# Shaping a minibinder against a DUF4426 protein

Our target is a DUF4426 domain-containing protein from Parashewanella curva, or possibly one domain of it.

Target sequence: MAQNNNDPLTRRDVGMEFLDVTDKAELALDTRSRNNGMQDDTWIVKNTSNYFIDNHLLAIIKGLPADVELANASGKTQEGEFPYLRVYLEGGVIKPAATMKMQLKFIDKRKQDNSQPFSYEITLKSGHGKP

The site is mostly loops, with a few strand residues. It takes in the target's D7 to G15, Y51 to H56, R86 to K95 and S126 to K130, among others. We start from a 94-residue minibinder.

Starting design: RRIRVYRGPPPSPDDPPGIYKAPAAAVEDAADEEVEDEELVAAAEAVIRDHPELVEEAREDGRPADLELGGRIYRARISYDPDTDTVTVRLELA

Backbone model:
């Protein structure tokens, strides 16, 4: 009683496990705006499975040119150093057939004319820990 | 900063991490209900405000936290939207 009556918080040990859920979603680019070396991409993510997709969703961004950075990245993966974003999920989940939006914010520092588009690949993973 | 508190079904031990098996009825009940219990909401909000590291940890590695609220233990899954400065806390009865 005395040692924890004022501390409602308890930690627990969680495994660092990830499940690739890219095939459980549809990704569609909703809008893209570019301004002065900055690019904001808004993607619609639709859960096409019969399962909840958890609020521990990661968007891992692959194939960026060397001088393009994901400005809103949560970090970089341990293997491959790919930038990733921990994606906000209203209500904590994406329900079956539901959609949500995620925003990728890029800073484009390429020395050539940066009006040209760049491409990238999105992998979605669900899980805990540092990828 | 906005804090929104939801209640969800407990995960099955057999579910893959981050994905729940979702019978349609349980999904609709759990996923659509922001918590209406004002005392539970206030308690959860107080914990988030007293422990700002929980939001940073959720951004970094998505780990849940166990919270004792109103005499019950909840697993809290936390996410943060920096665009709206909104924290979502999803409480699952442990």
């Amino acid at each position: 009683m005395a040692q924890n009556n004022n501390d409602p918080l308890t930690r627990r040990d969680v495994g660092m496990e990830f499940l690739d859920v890219t095939d459980k979603a549809e990704l569609a680019l909703d809008t893209r705006s570019r301004n002065n070396g900055m690019q904001d991409d808004t993607w619609i993510v639709k859960n096409t499975s019969n399962y909840f997709i958890d609020n521990h969703l990661l968007a891992i961004i692959k194939g960026l040119p060397a001088d393009v950075e994901l400005a809103n990245a949560s970090g970089k993966t341990q293997e491959g150093e790919f930038p990733y974003l921990r994606v906000y999920l209203e209500g904590g989940v994406i329900k079956p057939a539901a959609t949500m939006k995620m925003q990728l914010k890029f800073i484009d520092k390429r020395k050539q004319d940066n009006s040209q588009p760049f491409s990238y690949e999105i992998t979605l993973k669900s899980g805990h820990g540092k990828p | 900063r906005r804090i929104r508190v939801y209640r969800g079904p407990p995960p099955s031990p057999d579910d893959p991490p981050g994905i729940y098996k979702a019978p349609a009825a349980a999904v609709e009940d759990a996923a659509d209900e922001e918590v209406e219990d004002e005392e539970l909401v206030a308690a959860a909000e107080a914990v988030i405000r007293d422990h700002p590291e929980l939001v940073e940890e959720a951004r970094e590695d998505g780990r849940p936290a166990d919270l004792e609220l109103g005499g019950r233990i909840y697993r809290a899954r936390i996410s943060y939207d920096p665009d709206t400065d909104t924290v979502t806390v999803r409480l699952e009865l442990a």

All structures and binding outcomes here are computer predictions, not measurements. Each design applies its swaps to the best design so far and is compared with it.

## 1. P11R+R63Q+T88Q

Binder P11 has no stable contact, R63 grazes target H56 and H128, and T88 hydrogen-bonds to target Y88 and rests against it and G91.

The predicted effect is positive, and we carry all three swaps forward. Binder R11 forms a salt bridge with target D54, and Q63 hydrogen-bonds to the target backbone at V14 and G15. Q88 keeps threonine's contacts and also reaches the backbone of target L89 and G91. Glutamine's long, neutral amide plausibly suits exposed loop backbone, though any of the three could be responsible.

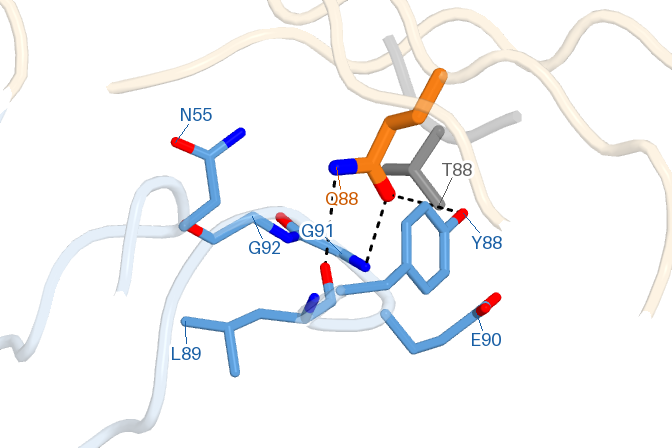
T88Q beside target Y88, L89 and G91, with the old side chain gray, the new one orange and target residues blue. Here and below, any dashes link polar atoms that lie close in one sampled model; only those that persist from model to model count as bonds in the text.

## 2. Q88E+R90S

Binder Q88 holds the contacts we just saw, while R90 hydrogen-bonds to the backbone of target G91 and lies against G92.

We get a large predicted loss, with no reliable placement of the binder. Both swaps remove side-chain donors suited to backbone carbonyls, and both shift the charge negative near target E90, which may explain it.

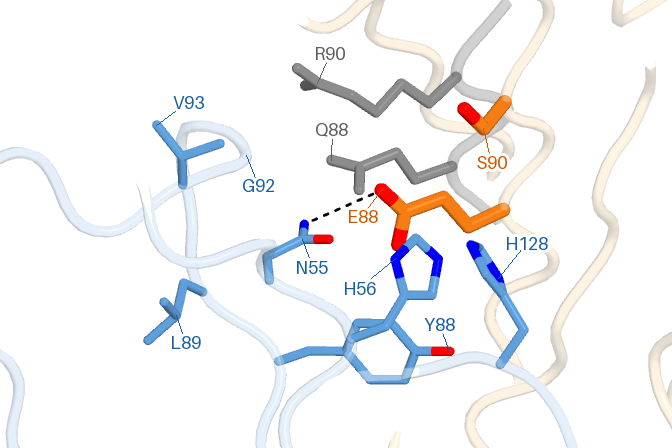
Q88E+R90S with target Y88, L89, G92 and V93.

## 3. P16R+P23Y+H51K

Neither binder proline has a lasting contact. Binder H51 hydrogen-bonds to target D7 and sits against L9.

This design underperforms in silico. None of the new side chains settles on the target, and binder V47 loses target P8. Lysine might seem a natural partner for D7, but histidine's compact ring probably fits beside L9 better.

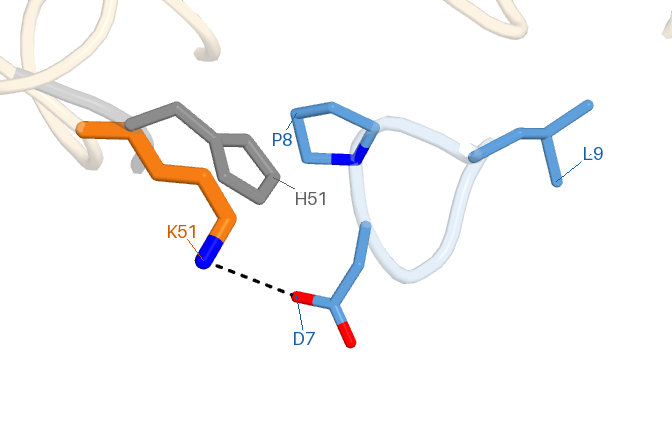
H51K near target D7, P8 and L9.

## 4. I19M+Q63R+Q88I

Binder I19 rests on target L19, and the two glutamines supply the backbone hydrogen bonds from design 1.

The result is inferior by the score. M19 spreads across target L19, V21, K24 and Y51, but I88 cannot make side-chain hydrogen bonds, and R63 lands near the like charge of target R11. Broader nonpolar contact apparently fails to repay the lost polar bonds.

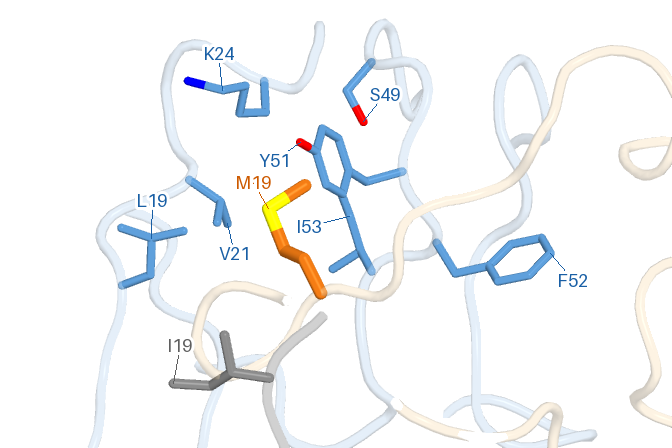
I19M with target L19, V21, K24 and Y51.

## 5. R11A+A58E

Binder R11 pairs with target D54, and A58 brushes target R86.

The predicted effect is negative. Alanine gives up the salt bridge, and E58 finds no stable partner, not even that arginine. The missing charge pair is a likely cause, although the swaps are not separated.

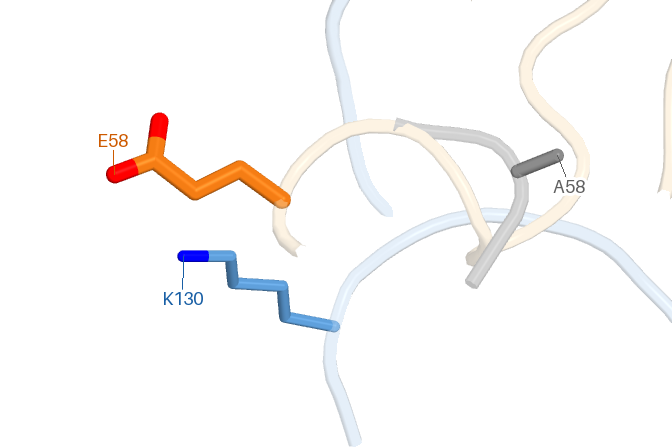
A58E near target K130, with the old binder laid onto the new pose.

## 6. L54V+P64A

Binder L54 lies against target L9 and R11, and P64 against target V14.

The prediction is essentially unchanged, so we keep the best design so far. V54 retains both contacts, suggesting that a smaller hydrophobic residue can serve. A64 trades the V14 contact for a backbone hydrogen bond with target R12, while binder D61 loses its backbone bond to target G129. Gains and losses may cancel.

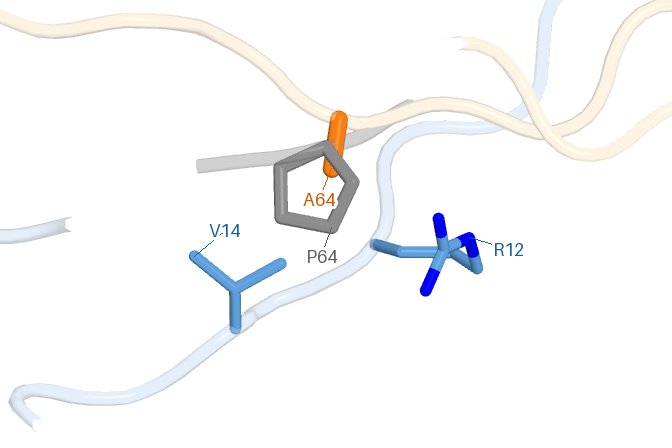
P64A beside target R12 and V14.

## 7. Y20I+Y80H

Binder Y20 touches target F52, D54 and V93, while Y80 only skims target Y88.

Here we see a large predicted gain, and both swaps stay. I20 lies against target F52 and D54 and makes a backbone hydrogen bond with F52, as the starting design's tyrosine did. Binder P9 now reaches F52 too, while H80 remains peripheral. A smaller, branched side chain may let this loop seat better, but the contacts don't fully explain the size of the gain.

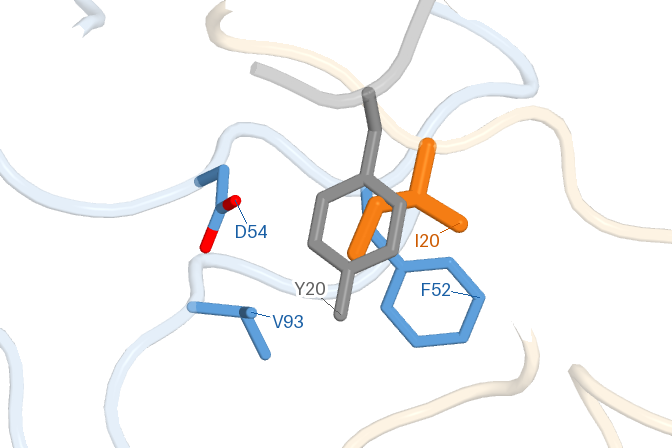
Y20I with target F52, D54 and V93.

## 8. Y6F+L67K

Binder Y6 rests on target G91, and L67 on target L9.

This design underperforms badly in silico. F6 keeps the G91 contact, but K67 has no stable partner. Binder L54 also comes off L9, and H51 loses its bond to target D7. I suspect the added charge disturbs the hydrophobic cluster around L9.

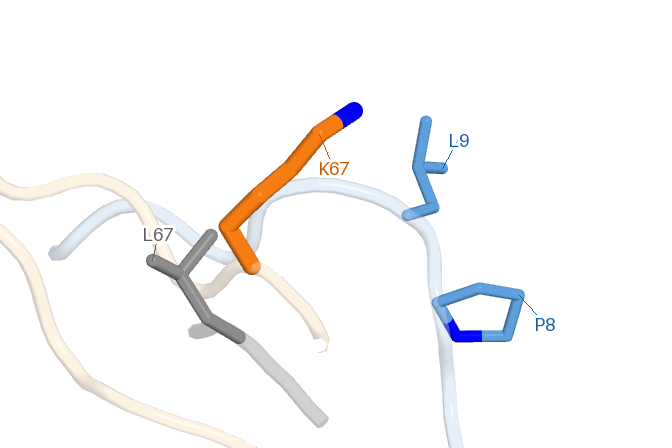
L67K near target P8 and L9.

## 9. A31E+L67K

Binder A31 grazes target K95, and L67 again starts against target L9.

The predicted loss is large. E31 gains no lasting contact. This time K67 does touch L9 and hydrogen-bonds to the backbone of target D7, yet binder H51 again loses D7. Two poor results sharing L67K suggest that touching L9 is not enough, and that leucine's nonpolar character matters, perhaps for the binder's own fold too.

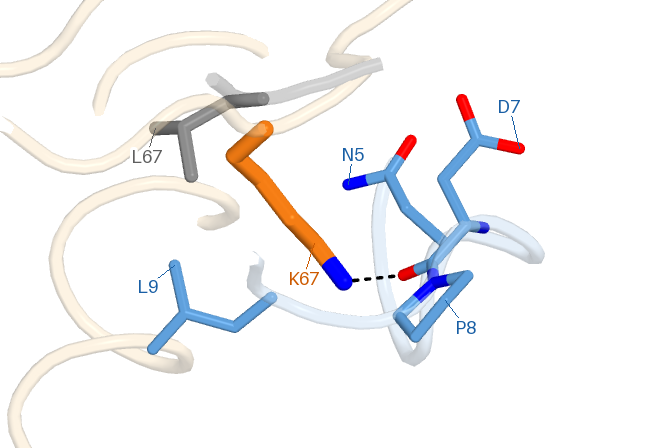
L67K with target D7, P8 and L9.

## 10. Y6H+H51W+A58S

Binder Y6 covers target G91, H51 engages target D7 and L9, and A58 lightly touches target H56 and R86.

By the score, this is far inferior. H6 hardly reaches G91, and S58 stays marginal. W51 lies against target D7 and P8, without histidine's hydrogen bond or L9 contact. Both replacements tried at 51 lose those interactions, which hints that its size and polarity matter together.

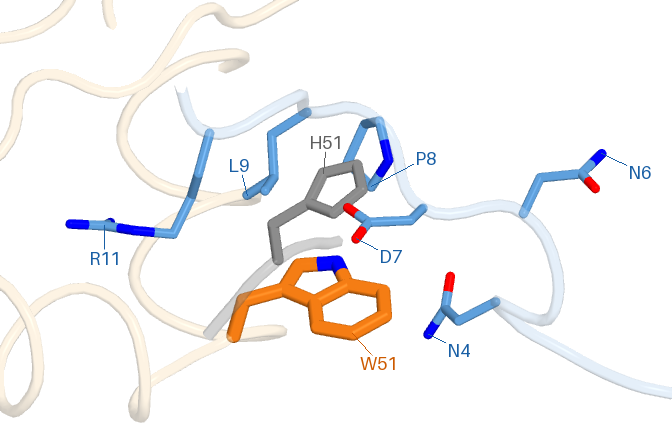
H51W with target D7, P8, L9 and R11.

## 11. Y6F+R59I+A65I

Binder Y6 sits on target G91, R59 bonds through its backbone to target R86, and A65 just reaches target L9 and T10.

This design outperforms in silico and becomes the best design so far. F6 preserves the G91 contact, and I59 only brushes target H56 and R86. I65 now presses against target L9 and R11, binder V47 joins it on L9, and binder D61 pairs with target R11. Fuller hydrophobic cover of L9 is a plausible reason. Y6F is evidently tolerable here, adding to the suspicion on L67K in design 8.

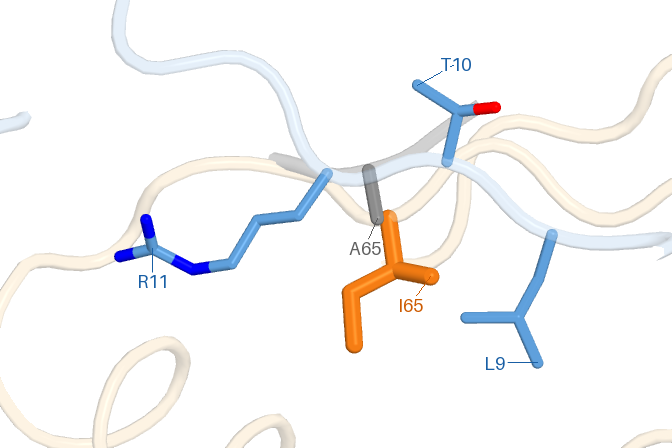
A65I against target L9, T10 and R11.

## 12. H80S+Q88E

Binder H80 skims target Y88, while Q88 bonds to Y88 and the backbone of target L89 and G91.

The predicted effect is strongly negative. S80 remains peripheral, and E88 stays well engaged, bonding to Y88 and the backbone of target G91 and G92. But it also lies against target E90. Repulsion between the two acids could account for both poor results with Q88E, though it never appears alone.

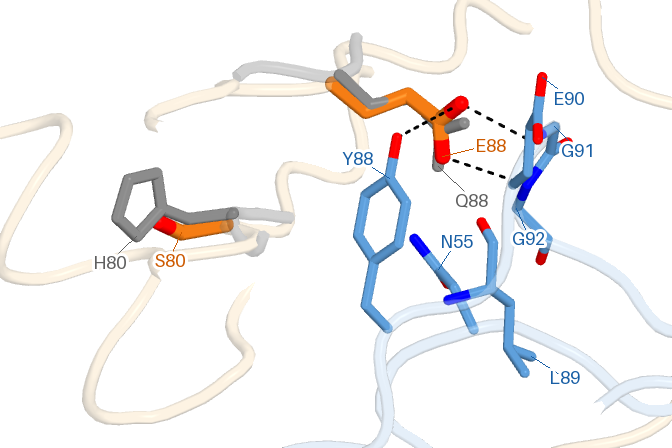
H80S+Q88E with target Y88, E90, G91 and G92.

## 13. R4Y+F6N+D61N

Binder R4 pairs with target E90, and F6 rests on target G91. Binder D61 pairs with target R11, bonds backbone to backbone with G129, and touches G129 and K130.

We see a large predicted loss, and no trustworthy pose emerges. Removing two salt bridges and an aromatic contact together is probably too much, but we cannot apportion the damage.

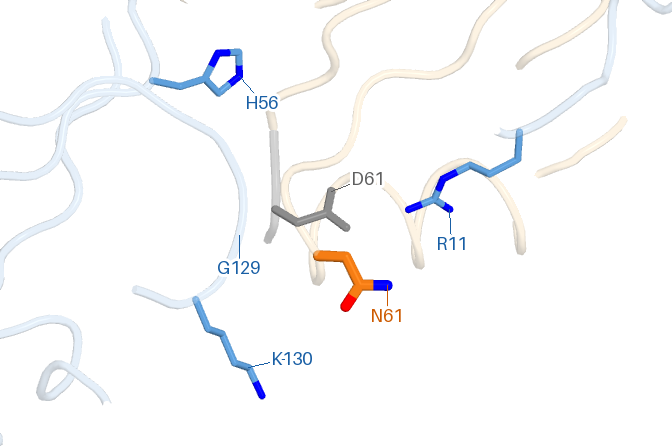
D61N with target R11, H56, G129 and K130.

## 14. A31G+I59V+D61N

Binder A31 grazes target V93 and K95, I59 grazes target H56 and R86, and D61 has the contacts just described.

The design is inferior by the score. G31 stays marginal, and V59 makes a backbone bond to R86. N61 keeps target G129 and K130 but, being neutral, loses the salt bridge to target R11. Binder V47 and I65 also slip off target L9, so both charge and packing may contribute.

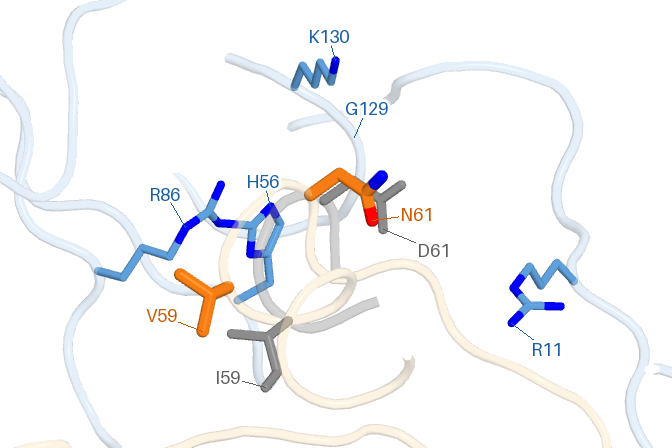
I59V+D61N with target R11, R86, G129 and K130.

## 15. R4K+P64D+S79F

Binder R4 pairs with target E90. Binder P64 has faint contact with target T10 to R12, and S79 with target N55 and Y88.

This one underperforms by a wide margin in silico. Yet K4 keeps the salt bridge, D64 hydrogen-bonds to target R12, H56 and H128, and F79 lies against target N55, Y88 and G92. Meanwhile, binder Q88 loses its packing on target G91, and R90 its bond to G92. The new ring may crowd that loop, or the aspartate may be costly to bury.

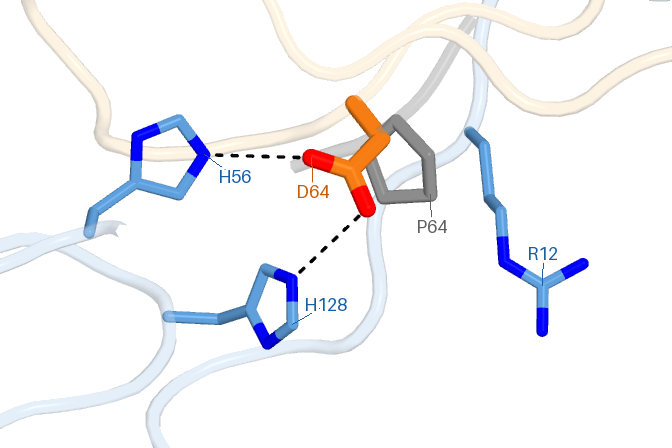
P64D with target R12, H56 and H128.

## 16. A22E+E57L

Binder A22 sits on target F52, and E57 brushes target R11.

The outcome is a predicted loss. L57 remains marginal, and E22 makes no stable contact. Binder I20 and V27 lose their packing on F52, although P23 picks it up. A carboxylate probably suits this aromatic patch poorly.

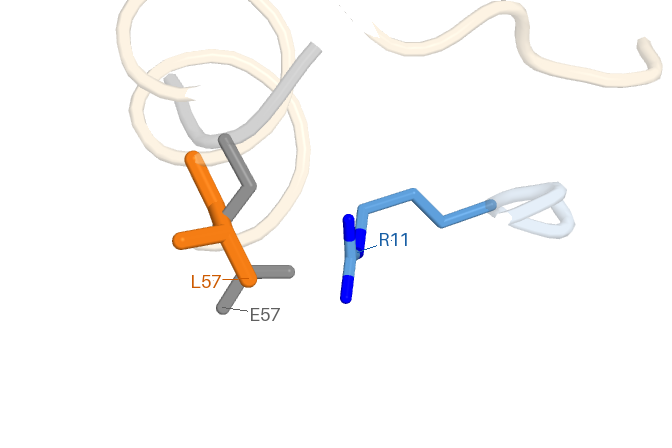
E57L near target R11.

## 17. F6Y+G62S+S79W

Binder F6 rests on target G91. Binder G62 lightly touches target H56, G127 and H128, and S79 does the same with target N55 and Y88.

The predicted effect is sharply negative. Y6 keeps G91, S62 hydrogen-bonds to target H56, R86 and G129, and W79 lies against target Y88, G91 and G92. However, binder Q63 loses a bond to target D13, and binder E92 approaches the like charge of target D54. As in design 15, a large ring at 79 adds contacts in a poorer design, so crowding is a reasonable guess.

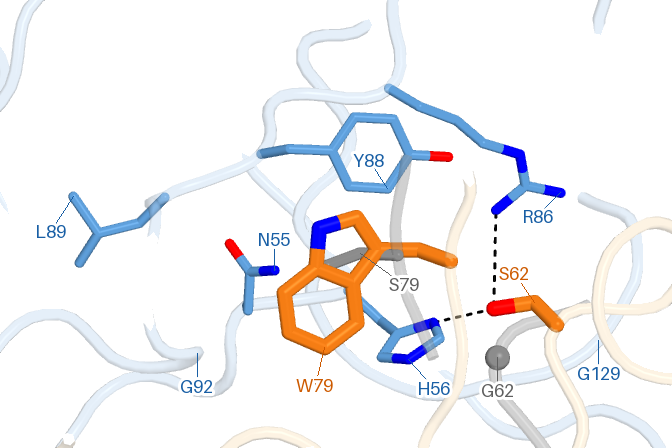
G62S+S79W with target H56, R86, Y88, G92 and G129.

## What the target asks of a binder

The best overall is design 11, carrying Y6F+P11R+Y20I+R59I+R63Q+A65I+Y80H+T88Q. It far outperforms the start in silico, with a confidently predicted interface.

Final design: RRIRVFRGPPRSPDDPPGIIKAPAAAVEDAADEEVEDEELVAAAEAVIRDHPELVEEAIEDGQPIDLELGGRIYRARISHDPDTDTVQVRLELA

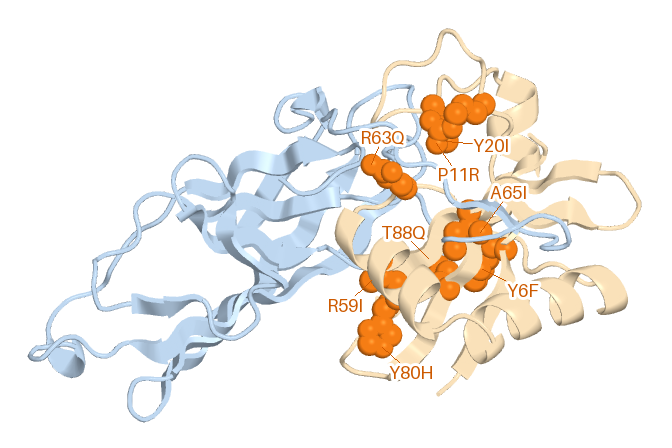
The final complex, with the target pale blue, the binder pale orange and side chains that differ from the start as orange spheres.

Because the swaps come in groups, these lessons are inferences. The predictions favor nonpolar cover for two target residues. Target L9 takes binder V47, L54 and I65 along with H51, and leucine is preferred at neighboring 67. Target F52 takes binder P9, I20, A22 and V27. Backbone hydrogen bonds from binder G18, I20, D61, D66 and E68 tie these regions down.

At the target's Y88 to V93 loop, the predictions favor a neutral amide at binder 88, arginine at 90 and phenylalanine or tyrosine at 6. They also favor glutamine at binder 63, facing the backbone of target D13 to G15. Charges should complement: binder R4 with target E90, binder R11 and R90 with target D54, and binder D61 with target R11.

On the binder, they argue against lysine at 67, glutamate at 22 or 88, lysine or tryptophan at 51, loss of the charge at 61, and large rings at 79. Above all, they favor side chains that fit without unsettling their neighbors over those that simply add contacts.